Side-chain changes in a nanobody modelled against the protease Prp

The site on the bacterial ribosomal processing cysteine protease Prp posed a mixed chemical problem. Nonpolar side chains on its helices and strands lay among amides, acids and lysines, so a binder had to cover greasy surface while accommodating the polar groups beside it. The binder was a 118-residue nanobody (VHH), numbered here sequentially, as is the target, rather than by an antibody scheme. All structures and effects on binding described here were computed, not measured.

Target sequence: MLEIRILDKKDAICVRAEGHTGYAEEGKDIVCAGVSALLQTLLMWLAEEYGDRLEVEKRKGFLQVTFPAEEKSRFVFSVFLKGLREIERIYSKHLDIKEVKNDV

Starting nanobody: QVQLQESGGGLVQAGGSLRLSCAASGSLSSFFYMGWYRQAPGKEREFVAAILVNGGTFYADSVKGRFTISRDNAKNTVYLQMNSLKPEDTAVYYCAVERPLRLFGLYWGQGTQVTVSS

Modelled complex:
């Protein structure tokens, strides 16, 4: 199971992805490939847009990205989240997405 | 499959500079993510800097303005230029790479020691 947790704060969005999709063996896992394409593309856009305002932690089986929350970043993120939610809908045994709004 | 070899570590006085190199056995253009990490004794390995295939870079807050990641695709080498070094930068530095479509599939080098004396 790959777990994605989204914390939507007032001034920042934190996305944490942890685990493994486990749909098929390494190199043949289409669920992993789909999720990876979406998250890697999002990360490229965030890095170009926010530069040193982007916070990233990446290690074995773990990625956490924190970026400024504003109209533009929320709009772009919503497009990627739509794709991720569709993968979750079809492959629910392999991807779990939870949004935690505010706050506090 | 992927072999990474770090070099350029050593002993340096505080305020000094070092340049780390990471030589890859394959083409750098085949990786999505190329990064540097460090691990001090008794601590977890922590992120330092990364460069993406599109040239985008990002840095840990503790090294911003002092460290610069770069790459030379012709030499299949990733660099970490470390300026204004502090004793707190003392660690084993590791190079890591990730392929496209393989989230969390990091390949690691063997590490190079950096020691910053006060």
């Amino acid at each position: 199971m790959l777990e994605i947790r989204i914390l939507d704060k007032k001034d920042a969005i934190c996305v944490r992805a942890e685990g493994h999709t486990g749909y098929a063996e390494e190199g043949k896992d289409i669920v992993c490939a789909g999720v990876s394409a979406l998250l890697q593309t999002l990360l490229m856009w965030l890095a170009e847009e926010y530069g040193d305002r982007l916070e990233v932690e990446k290690r074995k089986g773990f990625l956490q990205v924190t970026f400024p929350a504003e109209e533009k970043s929320r709009f772009v993120f919503s497009v990627f989240l739509k794709g991720l939610r569709e993968i979750e809908r079809i492959y629910s045994k392999h991807l779990d997405i939870k949004e935690v709004k505010n706050d506090v | 499959q992927v072999q990474l070899q770090e070099s350029g570590g050593g002993l340096v006085q505080a305020g000094g500079s070092l340049r780390l190199s990471c030589a890859a056995s394959g083409s750098l253009s085949s990786f999505f993510y190329m990064g540097w990490y460090r691990q001090a004794p008794g601590k977890e390995r922590e992120f330092v800097a990364a460069i993406l295939v599109n040239g985008g870079t990002f840095y840990a807050d503790s090294v911003k303005g002092r460290f610069t990641i770069s790459r030379d695709n012709a030499k299949n080498t990733v660099y970490l230029q470390m300026n204004s070094l502090k004793p707190e930068d003392t660690a084993v530095y590791y190079c890591a790479v990730e392929r496209p479509l393989r989230l969390f599939g990091l390949y690691w080098g063997q590490g190079t020691q950096v020691t910053v004396s006060s």

Each step mutated the baseline, meaning the best design up to that point, and was compared with it. Mutations always refer to the nanobody.

In step 1, p.Phe32Ile was predicted to weaken binding greatly. The CDR1 phenylalanine had rested against target helix residues Gln40, Leu43 and Met44. A shorter, branched side chain may have covered this patch poorly, but the variant could not be placed reliably, so its contacts were unknown.

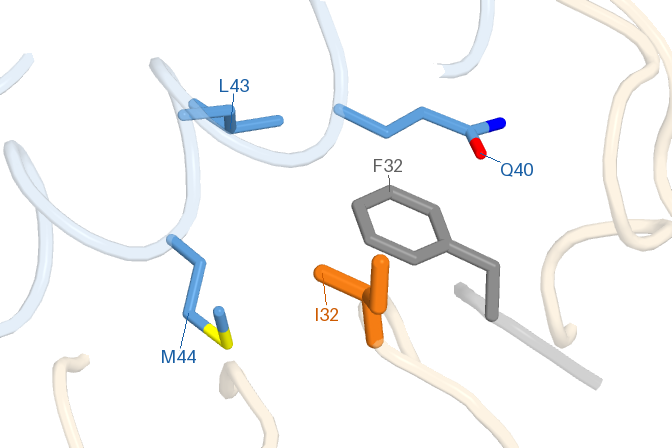
The p.Phe32Ile site near Gln40, Leu43 and Met44, with the old side chain gray, the new one orange and target residues blue. Only one of the repeated predictions is pictured each time, with dashes for its possible hydrogen bonds; the discussion ignores those that don't recur across predictions.

In step 2, p.Leu52Phe lowered predicted affinity. The CDR2 leucine had touched target Leu43 and Met44, whereas phenylalanine retained only Leu43. Although binder Leu103 gained contact with target Gln40, the rigid ring apparently fitted the helix less well.

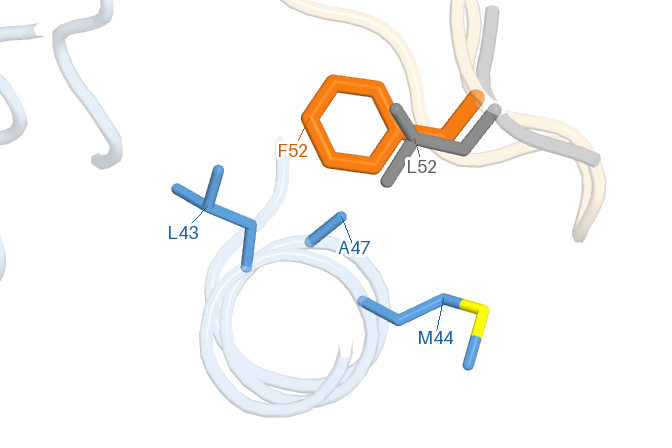
The p.Leu52Phe site with target Leu43, Met44 and Ala47.

Step 3 combined p.Gly56Asn + p.Leu103Ser, and predicted binding was much weaker. Gly56 in CDR2 had only grazed target Ala47, while Leu103 in CDR3 had lain against target Ser36 and Leu39, its backbone hydrogen-bonded to Ser36. Serine offered less nonpolar surface, but no dependable model emerged and the two effects could not be separated. The starting design remained the baseline.

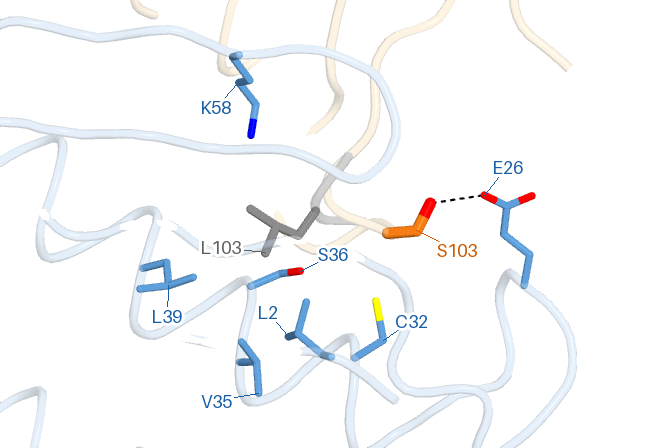
The p.Leu103Ser site with target residues including Ser36 and Leu39.

With p.Tyr33Trp + p.Leu106Glu in step 4, predicted binding was much stronger. Tyr33 in CDR1 had touched only target Lys58, and the larger indole also reached Leu43 and Val56. In CDR3, glutamate replaced leucine's packing against target Lys58 and Arg59 with a salt bridge to Lys58. Wider coverage and charge pairing could both have helped, despite framework Tyr37 losing its hydrogen bond to that lysine's backbone. Both mutations entered the baseline.

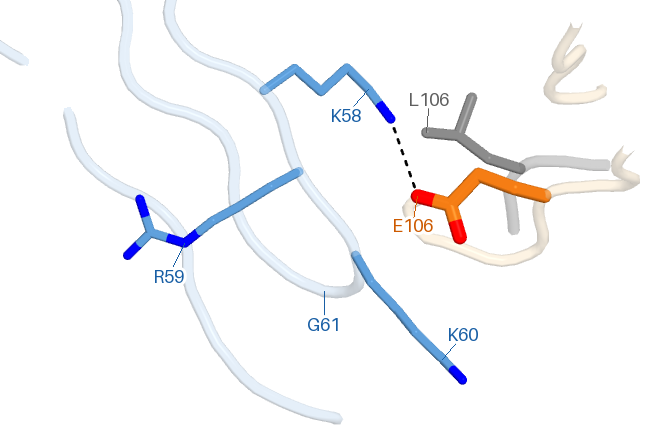
The p.Leu106Glu site with target Lys58, Arg59, Lys60 and Gly61.

Step 5, p.Phe32Tyr + p.Glu106Leu, was predicted to impair binding severely. Tyr32 kept target Gln40 but lost Leu43 and Met44, perhaps because its hydroxyl suited that nonpolar patch poorly. Leu106 merely leaned on target Lys58, giving up the salt bridge. Binder Tyr37 regained its hydrogen bond, evidently without making up for these losses.

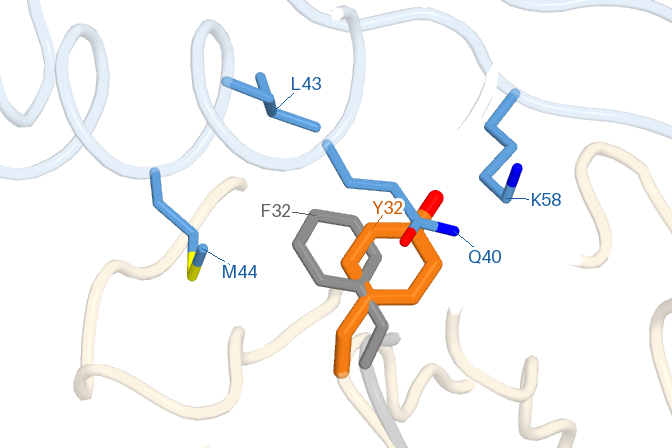
The p.Phe32Tyr site with target Gln40, Leu43, Met44 and Lys58.

In step 6, p.Asn54Asp + p.Phe104Met weakened predicted binding. Aspartate in CDR2 still touched target Met44 but lost asparagine's hydrogen bond to Glu48, putting an acid near an acid. In CDR3, Phe104 had contacted target Leu2, Ala17, Glu18, Gly61, Phe62 and Leu63, and the slimmer methionine missed Leu2 and Glu18. Either change could have been responsible.

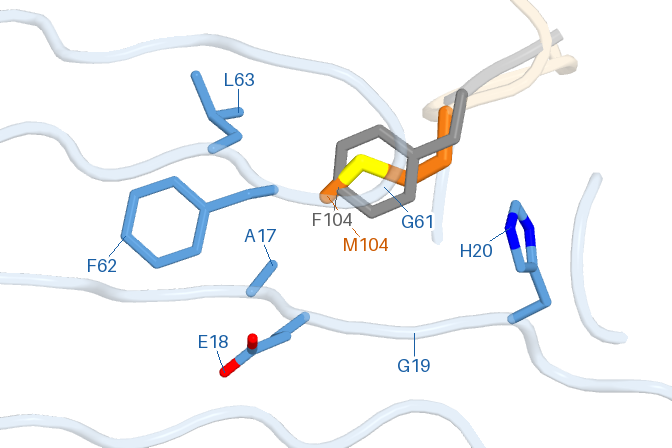
The p.Phe104Met site with target residues including Ala17, Glu18, Phe62 and Leu63.

Step 7 made p.Gly56Asn alone, which was predicted to strengthen binding. Where glycine had scarcely reached the target, asparagine lay against Ala47 and Glu48 and hydrogen-bonded to the Ala47 backbone. This apparently outweighed binder Phe32 and Leu52 losing target Met44, and binder Phe58 losing Leu43. The mutation was kept. It also cast suspicion on Ser103 in step 3, although the background had since changed.

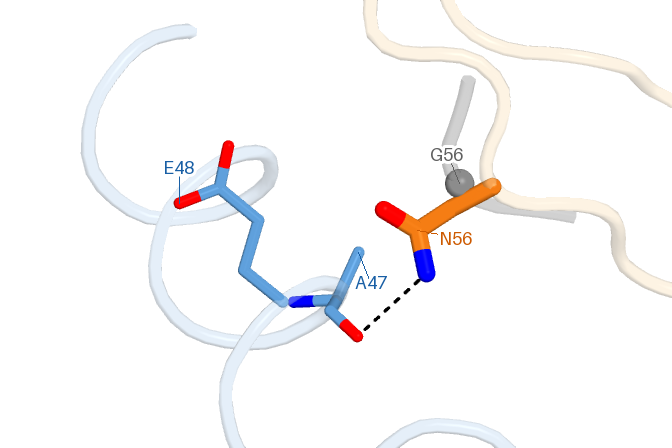
The p.Gly56Asn site with target Ala47 and Glu48.

In step 8, p.Leu103Ile left predicted affinity essentially unchanged. Isoleucine preserved the backbone hydrogen bond and packing at target Ser36 and added contact with Leu39. Either aliphatic isomer seemed acceptable, and the baseline kept leucine.

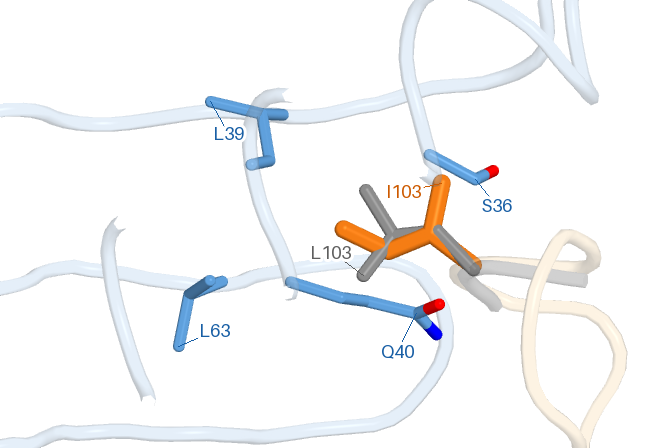
The p.Leu103Ile site with target Ser36, Leu39, Gln40 and Leu63.

Predicted affinity for p.Phe32Trp + p.Phe104Arg, in step 9, was far lower. Trp32 retained target Gln40 and Leu43 and added Lys58, but Arg104 abandoned the phenylalanine's pocket and only brushed target Glu26. Binder Glu98 and Arg99 also lost their hydrogen bonds to target Gln40. A charged group was probably unsuited to the largely nonpolar pocket, though tryptophan may have contributed.

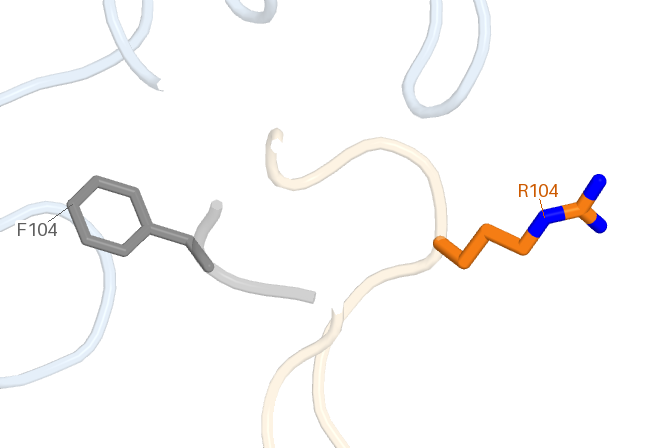
The p.Phe104Arg site, with the old binder laid onto the new pose and no target residue close enough to be drawn.

Step 10, p.Asn56Asp + p.Glu98Asp, was predicted to weaken binding greatly. Asp56 still touched target Ala47 but lost the backbone hydrogen bond and the Glu48 contact, as expected of a side chain that cannot donate such a bond and repels acids. In CDR3, the shorter Asp98 kept the salt bridge to target Lys58 but not the hydrogen bond to Gln40. Gains elsewhere, including a salt bridge from binder Arg102 to target Glu26, did not compensate.

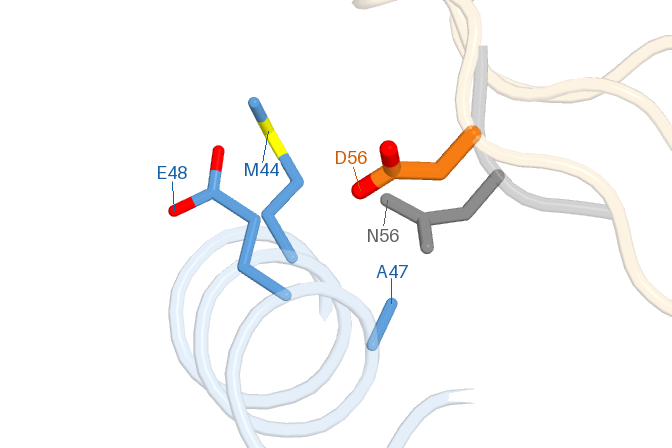
The p.Asn56Asp site with target Met44, Ala47 and Glu48.

In step 11, p.Pro100Gly made predicted binding much weaker. Both residues made only marginal contact with target Gln40, so direct packing did not explain the result. Binder Leu101 lost target Ala33, however, and binder Glu106 lost its salt bridge to Lys58, suggesting that the rigid proline had held CDR3 in shape.

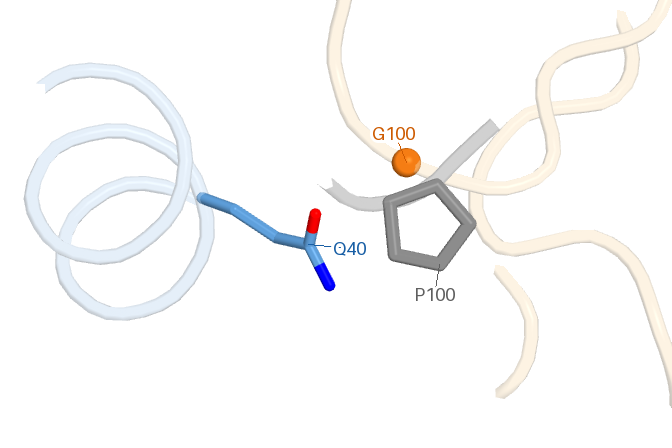
The p.Pro100Gly site with target Gln40.

Step 12 introduced p.Phe32Arg + p.Gly105Asn, which was predicted to impair binding severely. Phe32 had covered target Gln40 and Leu43, while Gly105 in CDR3 had just skimmed target Glu26. Charge beside the target leucine was a plausible liability, but without a reliable structure the cause remained uncertain.

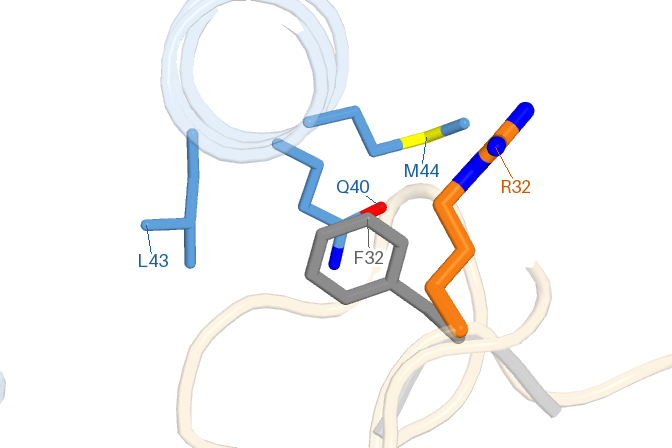
The p.Phe32Arg site with target Gln40, Leu43 and Met44.

With p.Arg102Phe in step 13, predicted affinity was lower. The CDR3 arginine had made only glancing contact with target Gly27, Ser36 and Gln40, whereas phenylalanine settled against Gly27. These contacts did not account for the decline, though losing a positive charge near target Glu26 might have mattered.

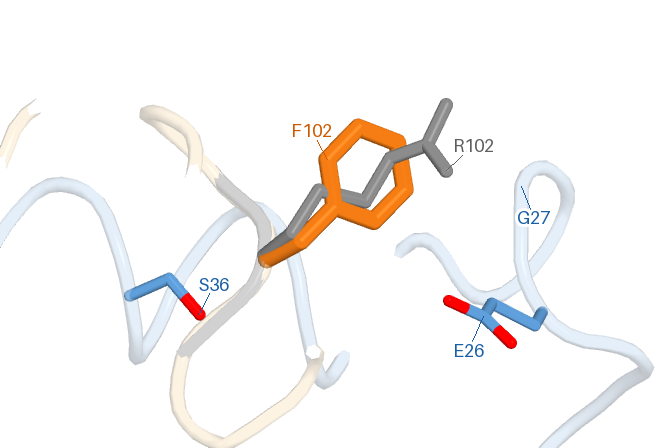
The p.Arg102Phe site with target Glu26, Gly27 and Ser36.

Step 14, p.Glu98Arg + p.Arg102Phe, gave much weaker predicted binding. No trustworthy complex was obtained. Because Phe102 alone had cost less, the extra damage pointed to Arg98. It replaced an acid that had paired with target Lys58 and hydrogen-bonded to Gln40, and it would probably repel the lysine.

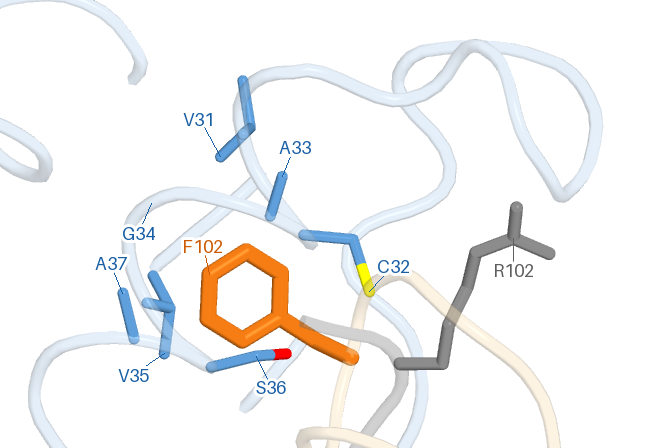
The p.Arg102Phe site, with the variant laid onto the earlier design's pose, near target residues including Cys32, Ala33 and Ser36.

In step 15, p.Phe58Leu + p.Gly105Tyr was predicted to improve binding. Leucine in CDR2 kept target Ala47 and Val56 while releasing Leu54. Tyr105 reached target His20, Glu26 and Cys32, a surface glycine had left almost unused. The new ring contacts offered a plausible explanation, though neither mutation was tested alone. Elsewhere, binder Phe32 regained target Met44 and framework Phe47 met Val56, while binder Asn54 and Asn56 lost their hydrogen bonds. Both mutations joined the baseline.

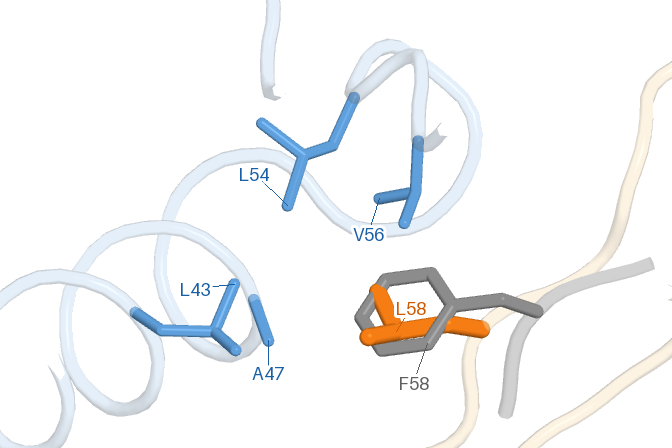
The p.Phe58Leu site with target Leu43, Ala47, Leu54 and Val56.

In step 16, p.Asn56Gly had no clear effect on predicted binding. Glycine gave up the contacts with target Ala47 and Glu48, while binder Leu58 picked up target Leu43. Asparagine had already lost its hydrogen bond, which may explain why it mattered less than in step 7. It stayed in the baseline.

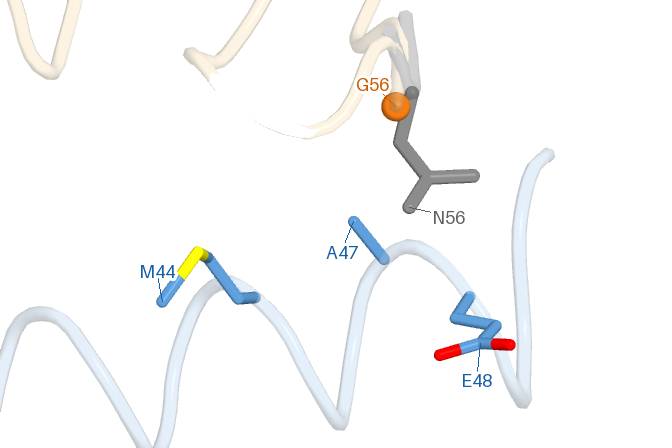
The p.Asn56Gly site with target Met44, Ala47 and Glu48.

Step 17, p.Leu58Gly + p.Leu101Lys, sharply lowered predicted affinity. Gly58 lost target Ala47 and Val56, and binder Phe47 also slipped off Val56. In CDR3, Lys101 kept the backbone hydrogen bond to target Gln40 and the Ala33 contact but lost Ala37. Both mutations reduced nonpolar packing, so either could have contributed.

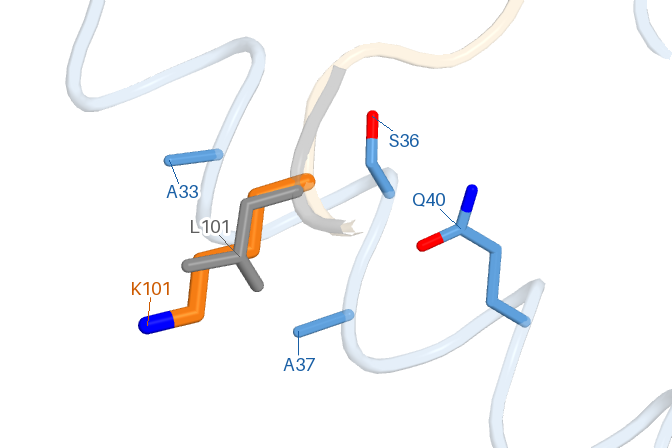
The p.Leu101Lys site with target Ala33, Ser36, Ala37 and Gln40.

In step 18, p.Leu101Phe + p.Tyr105Val was predicted to weaken binding greatly. Phe101 preserved leucine's contacts and added a backbone hydrogen bond to target Ser36, while binder Leu103 lost its own. Val105 left target His20, Glu26 and Cys32 and only grazed Lys58, and binder Glu106 lost its contacts with target Lys60 and Gly61. Removing the tyrosine ring seemed the likelier cause, but was not isolated.

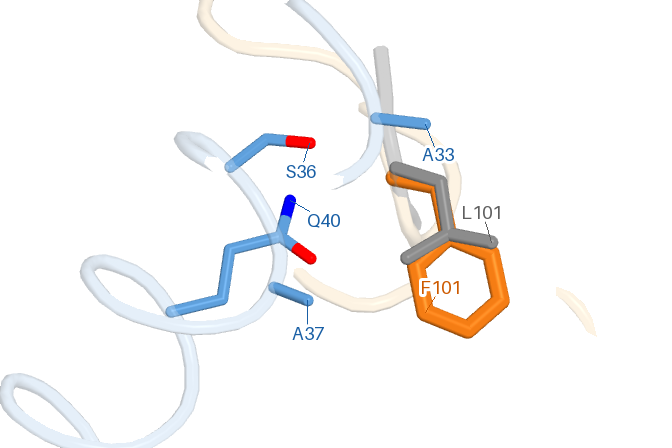
The p.Leu101Phe site with target Ala33, Ser36, Ala37 and Gln40.

The best design was therefore that of step 15, carrying p.Tyr33Trp + p.Gly56Asn + p.Phe58Leu + p.Gly105Tyr + p.Leu106Glu. Its interface was modelled with confidence, and its predicted binding was much stronger than that of the starting nanobody.

Final nanobody: QVQLQESGGGLVQAGGSLRLSCAASGSLSSFFWMGWYRQAPGKEREFVAAILVNGNTLYADSVKGRFTISRDNAKNTVYLQMNSLKPEDTAVYYCAVERPLRLFYEYWGQGTQVTVSS

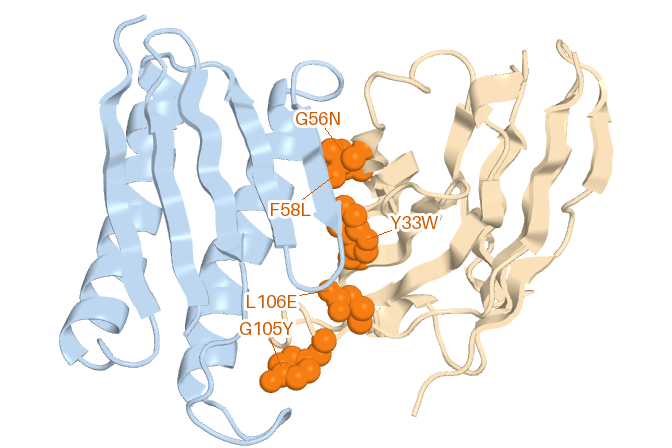
The final complex, with the target pale blue, the binder pale orange and side chains differing from the start as orange spheres.

Overall, the predictions favored nonpolar coverage of the target surface around Leu43, Met44, Ala47 and Val56, supplied by binder Phe32, Trp33, Leu52 and Leu58. In CDR3 they favored Pro100, probably for loop shape, Leu101 against target Ala33 and Ala37, leucine or isoleucine at 103 against target Ser36 and Leu39, Phe104 in the pocket by target Ala17 and Leu63, and Tyr105 by target His20 and Cys32. Backbone hydrogen bonds from this loop to target Ser36 and Gln40 accompanied the packing.

Among polar residues, the favored designs had Glu98 paired with target Lys58, Arg102 retained, and Glu106 beside the target's Lys58 to Gly61 segment, where it finally hydrogen-bonded to the Gly61 backbone. Near target Glu48 they carried neutral asparagines at 54 and 56, the latter dispensable in the final background. The predictions disfavored isoleucine at 32, phenylalanine at 52 or 102, and glycine at 100. With less certainty, because these changes came in pairs, they argued against acids near target Glu48, a positive charge at 98, and polar or much smaller side chains at the nonpolar anchor positions.